User: The target is Peptide chain release factor 3 C-terminal domain-containing protein, from Pseudomonadota.

Target sequence: MFFEGIPNFAPELFRRVRARDPLKSKQLEKGIRELSEEGATQAFMPLSGNGTVVGAVGALQFDLVAYRLQEEYRADCLYDQSSVHTARWVICDDETKLAEFRAKNLDQLALDAGGFLTFLATSRANLELTQERWPEVQFSSTREHGAKA

Starting binder: QRAAREAAIAAVRAWFRRQNRRFRREFRRYRRQSRENGPAGIREAIRRYRRFLRRYYRLLRRLLR

Predicted starting complex, target first:
């Protein structure tokens, strides 16, 4: 069920999401996790801990997620602009290089809802430059090739 | 063959965006109507969109393979 109902490729639209009422943050996090498990949205949890990023292939998904969070989880959400342009799953067989990569790029790394490591690029140029700097690291457009953190 | 695949992906994404705008207008209409008619319309709109989204994911997954 997870595998069939969940996209294994990067979303095209990104938003930051937070609870309107900070006391509802756990309910929001539960809602985002459960909605992502059914494929209603894609969730990315930055390693820096600076709040959840949600992804979509169309703007309506954000409207529906917000509606369902309120109606099903009683957790009204707010969307903020995100600098994320695209996402790539990180694959690296060299554990030393992977550790270096994680340390140097912490601000752009996140786990997807399945716990797979992703790089959240701010532009095509940012992605290409990062790929050039880290030739030992593979940046996959699909999750099937991603590394778990 | 690569160029043909890329064109197909672009066409499917453009078609999806057009359909997504249509679904969004429908959702807003049902949301306005829900005060008088209850939530059945919204729930059905959500179910239709989920089915549409899953179809899109399957199509795109095949093209990206």
């Amino acid at each position: 069920m997870f595998f069939e109902g969940i996209p294994n490729f990067a979303p095209e639209l990104f938003r930051r999401v937070r609870a309107r009422d900070p006391l509802k943050s756990k309910q929001l996090e539960k809602g985002i996790r459960e909605l992502s498990e059914e494929g209603a949205t894609q969730a990315f949890m930055p390693l820096s801990g600076n709040g959840t990023v949600v992804g979509a292939v169309g703007a309506l998904q954000f409207d529906l997620v917000a509606y369902r969070l309120q109606e099903e989880y009683r957790a009204d959400c707010l969307y903020d602009q995100s600098s994320v342009h695209t996402a790539r799953w990180v694959i690296c067989d060299d554990e030393t290089k992977l550790a270096e990569f994680r340390a140097k790029n912490l601000d752009q790394l996140a786990l997807d809802a399945g716990g797979f490591l992703t790089f959240l690029a701010t532009s095509r140029a940012n992605l290409e430059l990062t790929q050039e700097r880290w030739p030992e690291v593979q940046f996959s457009s699909t999750r099937e090739h991603g590394a778990k953190a | 063959q690569r160029a043909a695949r890329e064109a197909a992906i672009a066409a499917v994404r453009a078609w999806f965006r057009r359909q997504n705008r249509r679904f969004r207008r429908e959702f807003r209409r049902y949301r306005r109507q829900s005060r008088e008619n209850g939530p059945a319309g919204i729930r059905e709109a959500i179910r239709r969109y989920r089915r549409f989204l899953r179809r899109y994911y399957r199509l795109l997954r095949r093209l990206l393979r």

Expert: The structures and the effect of each change are inferred from computational predictions rather than measured.

User: The first round changes the binder by N20M. What happens?

Expert: Predicted affinity decreases sharply. Binder Asn20, in the first helix, rests against target Gly58, and with methionine there the binder cannot be placed reliably on the target. Glycine offers only backbone as a contact surface, so a longer, nonpolar side chain may be a poor match. The starting design remains the running best.

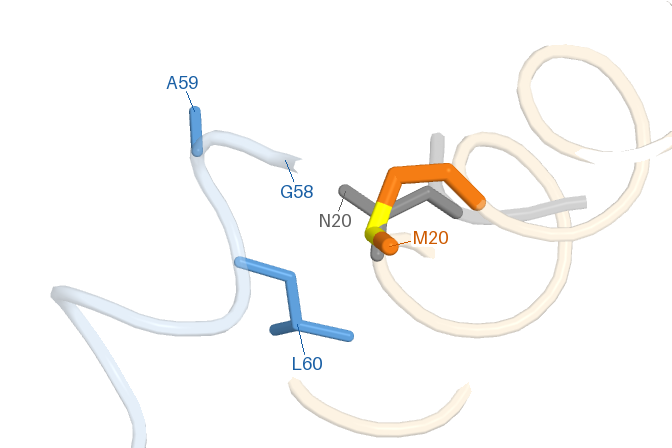
N20M is shown by target Gly58, Ala59 and Leu60, with the old side chain gray, the new one orange and target residues blue. Dashes in these pictures mark polar contacts in a single prediction; only those that persist from model to model count as bonds in the text.

User: What about R13Q together with F27K?

Expert: The pair comes out far behind in the prediction. In the binder's first helix, Arg13 forms a salt bridge with target Glu12, while Phe27 lies against target Leu60, Asp63, Leu64 and Tyr67. The variant has no dependable binding geometry. Glutamine removes a charge and lysine brings one to a largely hydrophobic patch, so either could be responsible. Neither is kept.

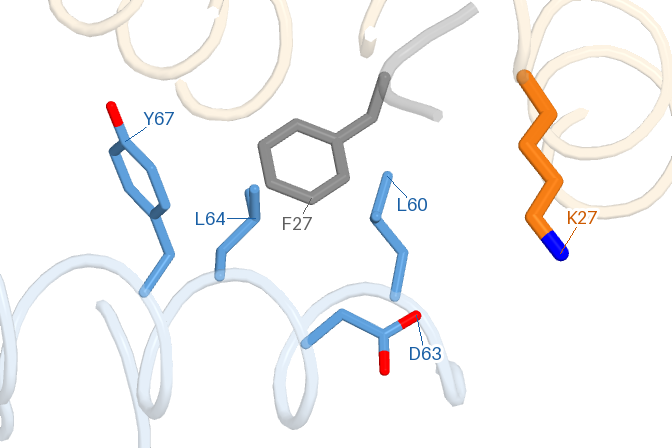
F27K is overlaid on the earlier design's pose, beside target Leu60, Asp63, Leu64 and Tyr67.

User: And F27D alone?

Expert: Predicted binding is much weaker, and the binder's placement becomes uncertain. Aspartate takes away the ring that covers target Leu60, Leu64 and Tyr67, and would put a negative charge near target Asp63. Lost hydrophobic contact and charge repulsion are both plausible causes. Phe27 stays.

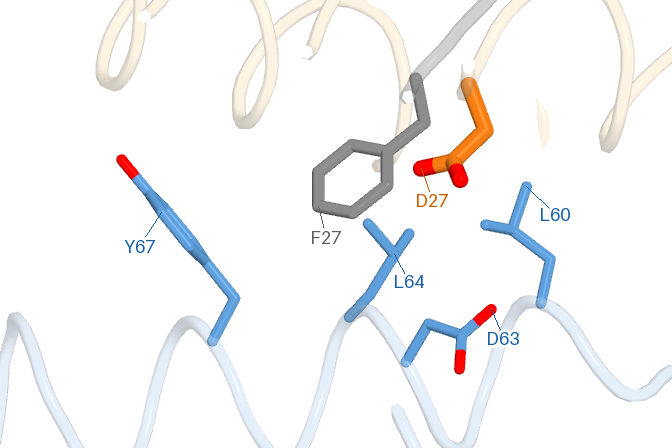
F27D is overlaid on the earlier design's pose, with target Leu60, Asp63, Leu64 and Tyr67.

User: How does L60R in the binder's second helix fare?

Expert: Predicted affinity increases. Binder Leu60 touches target Phe9, and arginine keeps that contact while adding a salt bridge to target Glu12. It seems to suit this spot because its carbon chain can lie along the ring while its charged tip reaches the acid. Elsewhere, binder Arg54 and Tyr57 now meet target Gly5, and Tyr57 makes a hydrogen bond to the backbone of target Gly39. This variant becomes the running best.

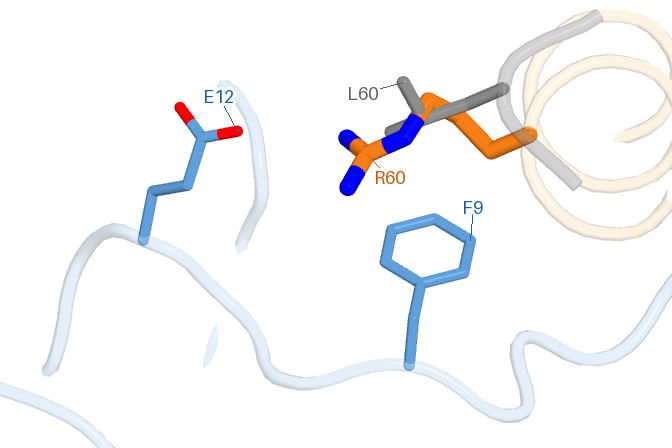
L60R is shown with target Phe9 and Glu12.

User: What does R17H do on top of that?

Expert: Predicted affinity is essentially unchanged. Binder Arg17, in the first helix, has a salt bridge to target Glu12, whereas histidine only grazes target Glu12 and Val57. That bridge appears dispensable, perhaps because other binder arginines are available to pair with the same acid. The change is not carried forward.

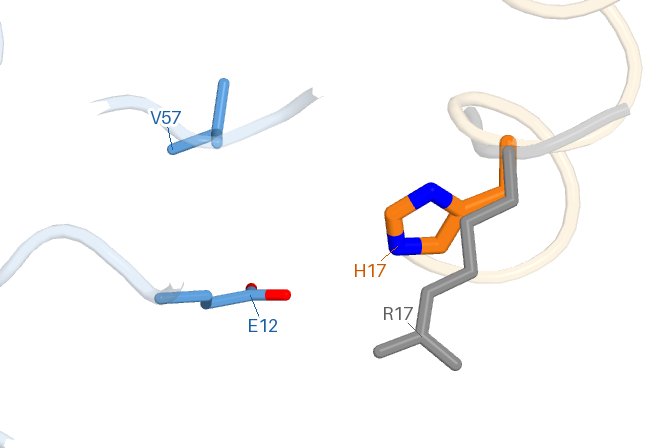
R17H is shown near target Glu12 and Val57.

User: What about L53F?

Expert: This one falls far behind in the prediction. Binder Leu53, in the second helix, sits against target Gln61, and the phenylalanine variant yields no trustworthy complex. Both side chains are hydrophobic, so the likelier difficulty is fitting a larger, rigid ring into the space. The running best keeps Leu53.

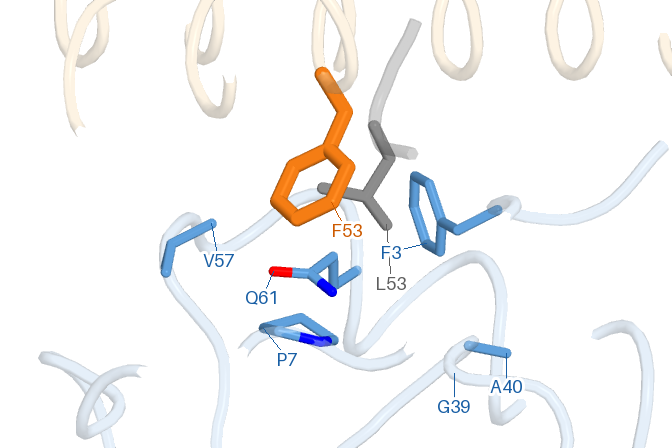
L53F is shown among target Phe3, Pro7, Gly39, Ala40, Val57 and Gln61.

User: The next round combines F16Y and R43H. How does it go?

Expert: Predicted binding is far weaker. Binder Phe16, in the first helix, contacts target Val57, while binder Arg43 has no consistent partner on the target. With both changed, the binding arrangement is unresolved. An added hydroxyl at a nonpolar contact is the more obvious suspect, but the round does not separate the two changes. Both are dropped.

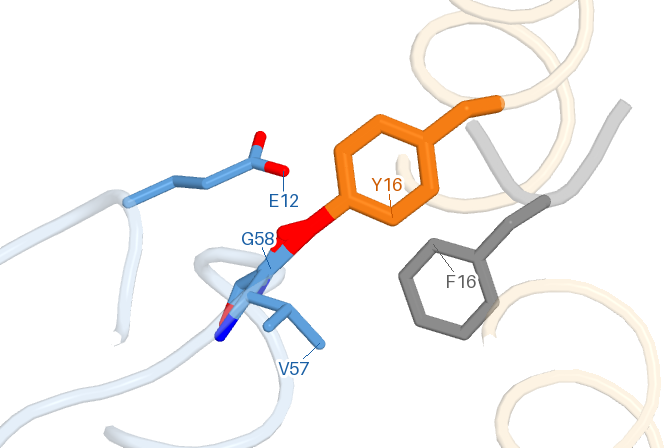
F16Y is shown with target Glu12, Val57 and Gly58.

User: What happens with Y56F?

Expert: Predicted affinity decreases. Binder Tyr56, in the second helix, leans on target Val57. Phenylalanine keeps that contact and also reaches target Phe9, while binder Arg17 loses its bridge to target Glu12. Since R17H gives up that bridge at no evident cost, these contacts do not readily explain the result. The tyrosine hydroxyl may be useful near Glu12, and Tyr56 is retained.

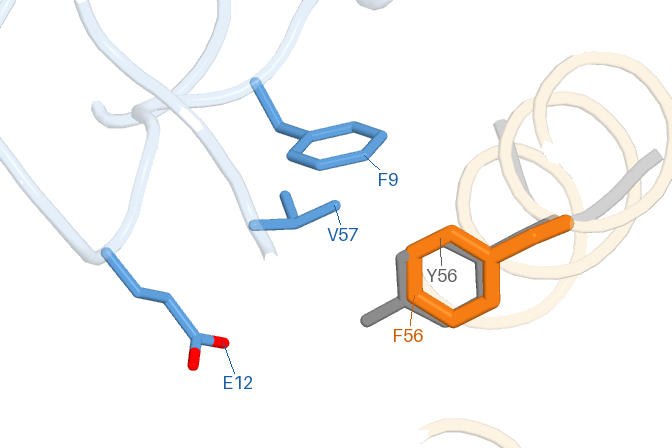
Y56F is shown beside target Phe9, Glu12 and Val57.

User: And I46K?

Expert: There is a large decrease in predicted affinity. Binder Ile46, in the second helix, nestles against target Tyr67, and the lysine variant finds no well-defined position. Replacing a branched hydrophobic group with a flexible, charged one probably spoils that contact, and nearby target Arg68 could repel it. Ile46 stays.

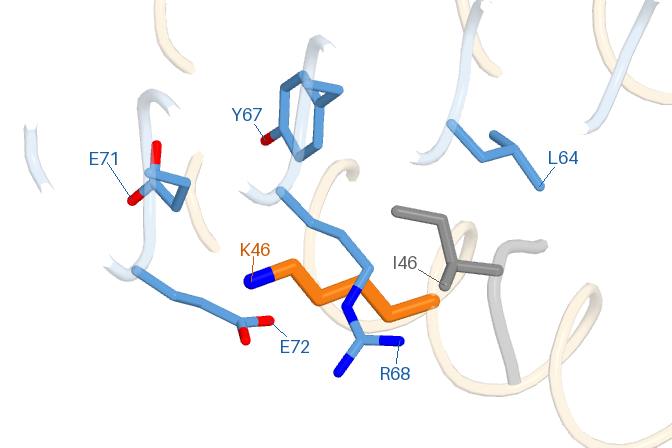
I46K is overlaid on the earlier design's pose, near target Leu64, Tyr67, Arg68, Glu71 and Glu72.

User: How does R24F compare?

Expert: It comes out far behind the running best in the prediction. Binder Arg24, in the first helix, lies along target Leu60 and forms a salt bridge with target Asp63. The variant's placement is too uncertain to give new contacts. Phenylalanine cannot make the bridge, but that need not be the cause, as a bulky ring may simply fit badly beside target Leu60. The change is set aside.

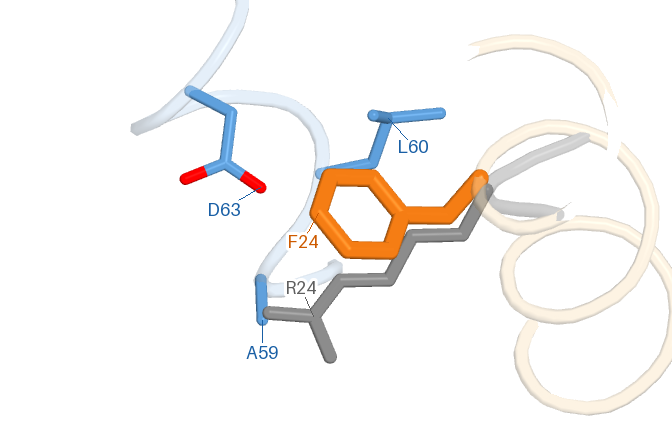
R24F is overlaid on the earlier design's pose, by target Ala59, Leu60 and Asp63.

User: What does N20Y give?

Expert: Much weaker predicted binding. In the running best, binder Asn20 lightly brushes target Gly58, Ala59 and Leu60, and with tyrosine no convincing complex emerges. Together with the methionine result, this suggests little room for a large side chain against this stretch of the target. The running best is unchanged.

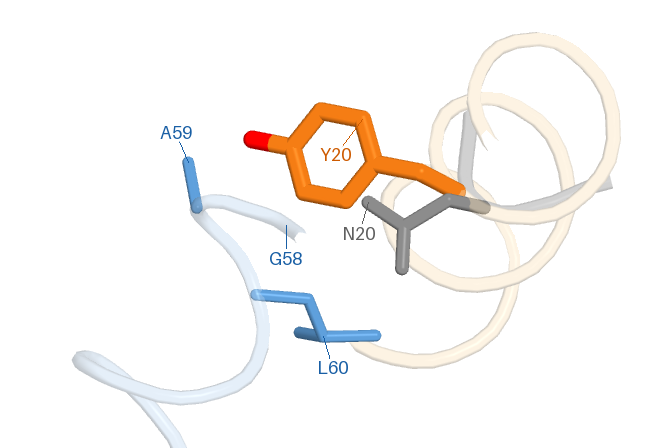
N20Y is overlaid on the earlier design's pose, next to target Gly58, Ala59 and Leu60.

User: What about F16L?

Expert: Predicted binding is weaker. Leucine still touches target Val57, as phenylalanine does, but the surrounding contacts shift. Binder Asn20 gains a hydrogen bond to the backbone of target Val57, and binder Arg24 and Tyr56 reach target Ala59 and Phe9, respectively. Meanwhile, binder Arg17, Arg54 and Tyr57 lose their respective contacts with target Glu12, Gly5 and Gly39. The smaller side chain may let the helices settle less favorably, so Phe16 is kept.

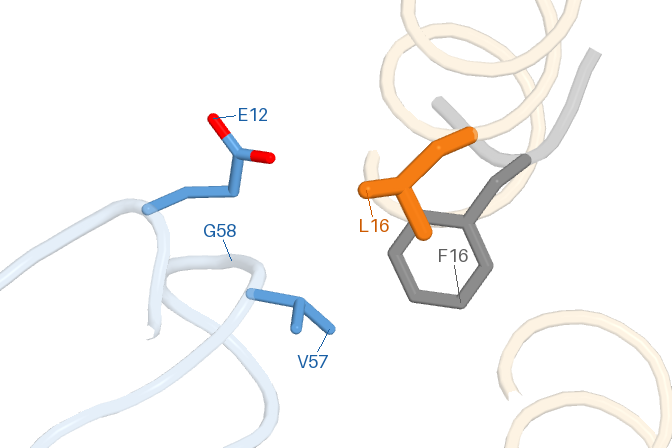
F16L is shown with target Glu12, Val57 and Gly58.

User: And F27L?

Expert: Predicted affinity decreases steeply. Binder Phe27 covers target Leu60 and Leu64 in the running best, and leucine leaves the binder without a reliable placement. Lysine, aspartate and now leucine all appear in much poorer variants, which suggests that this patch needs the breadth of the ring as well as its hydrophobicity. Phe27 remains.

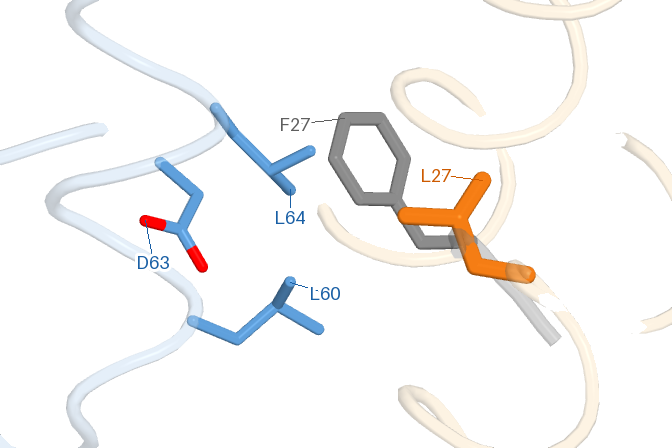
F27L is overlaid on the earlier design's pose, beside target Leu60, Asp63 and Leu64.

User: How do R24A and R61W do together?

Expert: They come out ahead in the prediction. Binder Ala24 gives up the salt bridge to target Asp63 and only skims target Leu60. In the second helix, binder Arg61 touches target Asn8 and hydrogen bonds to the backbone of target Phe3, Glu4 and Ile6. Tryptophan instead lies against target Pro7 and Phe9, ring-shaped surfaces that generally suit an aromatic partner.

Elsewhere, binder Arg50 gains a hydrogen bond to the backbone of target Glu38 and is no longer close to the like charge of target Arg68. Binder Arg54 and Tyr57 pick up target Phe3, while Arg54 leaves target Gly5 and binder Arg17 loses its bridge to target Glu12. Neither change can be credited alone, though the Asp63 bridge is evidently not essential in this combination. Both enter the running best.

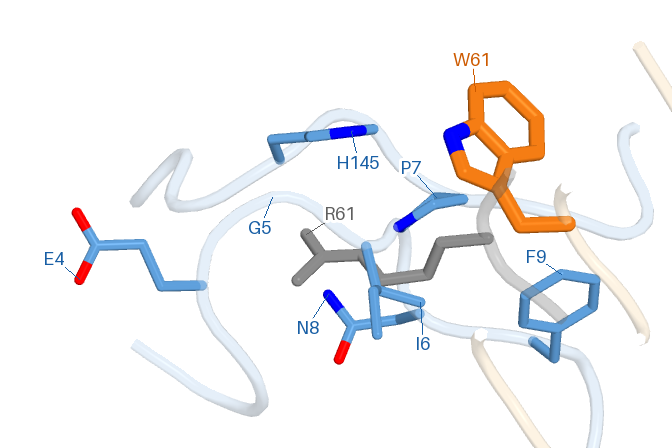
R61W is shown with target Glu4, Gly5, Ile6, Pro7, Asn8, Phe9 and His145.

User: What happens with N20D?

Expert: Predicted binding is stronger. Binder Asn20 makes only glancing contact with target Gly58 and Leu60. Aspartate sits against Gly58 and hydrogen bonds to the backbone of target Ala59 and Leu60, and binder Ala24 now rests on that same leucine. Those target residues begin a helix, where exposed backbone NH groups often welcome a short, negatively charged acceptor, which may explain the gain. The running best takes on Asp20.

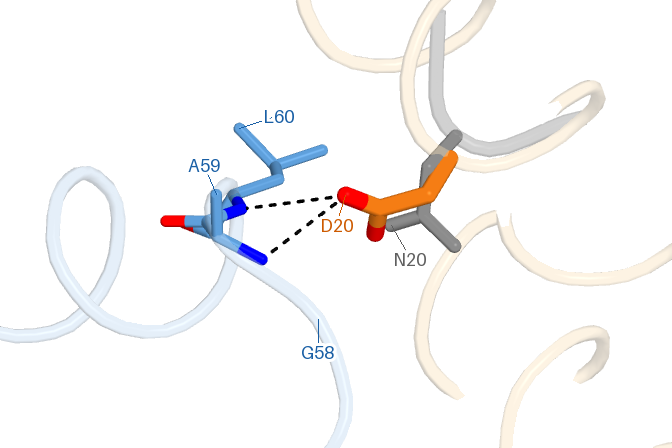
N20D is shown beside target Gly58, Ala59 and Leu60.

User: What about A8G?

Expert: It comes out about level in the prediction. Neither alanine nor glycine at this position in the binder's first helix makes lasting contact with the target. Glycine tends to loosen helices, but no cost shows here. Ala8 stays.

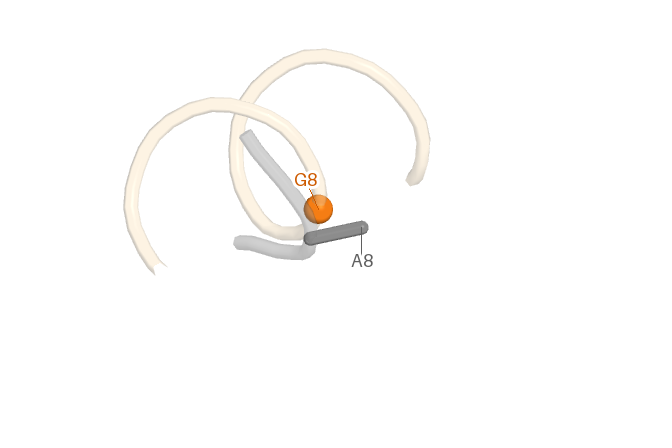
A8G is shown, with no target residue near enough to draw.

User: And R54Q?

Expert: Predicted affinity holds about steady. Binder Arg54, in the second helix, touches target Phe3, and so does glutamine, although binder Arg50 loses a hydrogen bond to the backbone of target Phe2. The Phe3 contact apparently does not require a positive charge. The running best keeps Arg54.

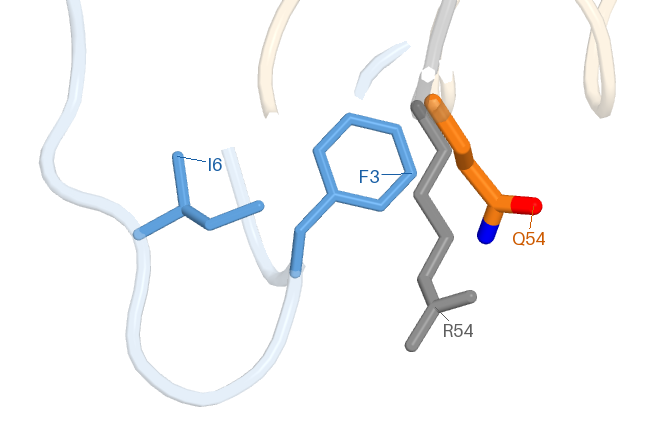
R54Q is shown with target Phe3 and Ile6.

User: Which design is best overall?

Expert: The one carrying N20D, R24A, L60R and R61W. It comes out far ahead of the start in the prediction, and its interface is modelled with confidence.

Final binder: QRAAREAAIAAVRAWFRRQDRRFAREFRRYRRQSRENGPAGIREAIRRYRRFLRRYYRLRWRLLR

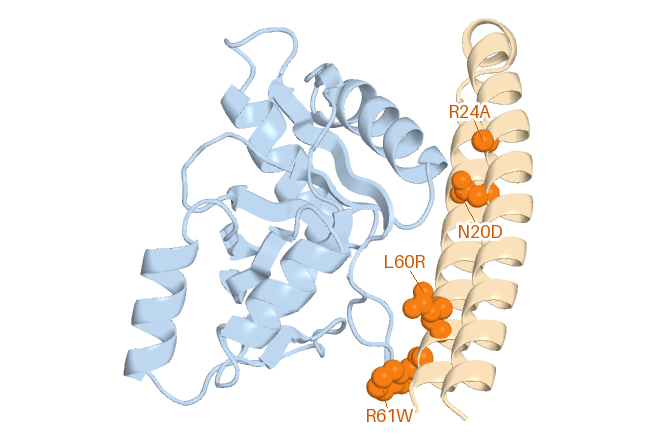
The whole final complex is shown with the target pale blue, the binder pale orange and the side chains that differ from the start as orange spheres.

User: What does this target want from a binder?

Expert: The predictions favor two largely hydrophobic contact areas with a short polar anchor between them. On the target helix bearing Leu60, Leu64 and Tyr67, they favor a phenylalanine ring at binder position 27 and a branched hydrophobe at 46, supported by binder Ile42 and Tyr49. In the middle, they favor aspartate at binder position 20, bonding to the backbone of target Ala59 and Leu60, with binder Phe16 against target Val57 and binder Leu53 against target Gln61.

Along the target's N-terminal loop, the favored design uses aromatic surface: binder Tyr57 spreads over target Met1, Phe3, Ile6 and Phe9, and binder Trp61 covers target Pro7 and Phe9. The gain with Trp61 is seen only alongside the small Ala24. Near target Glu12, the predictions prefer side chains with a nonpolar body and a polar tip, with binder Arg60 forming a salt bridge, as Arg13 does, and binder Tyr56 a hydrogen bond.

They disfavor large side chains at binder position 20, phenylalanine at 24, 53 or 56, leucine in place of the rings at 16 and 27, and the charged replacements tried at 27 and 46. Binder positions 8, 17 and 54 look more forgiving, each on the evidence of a single change.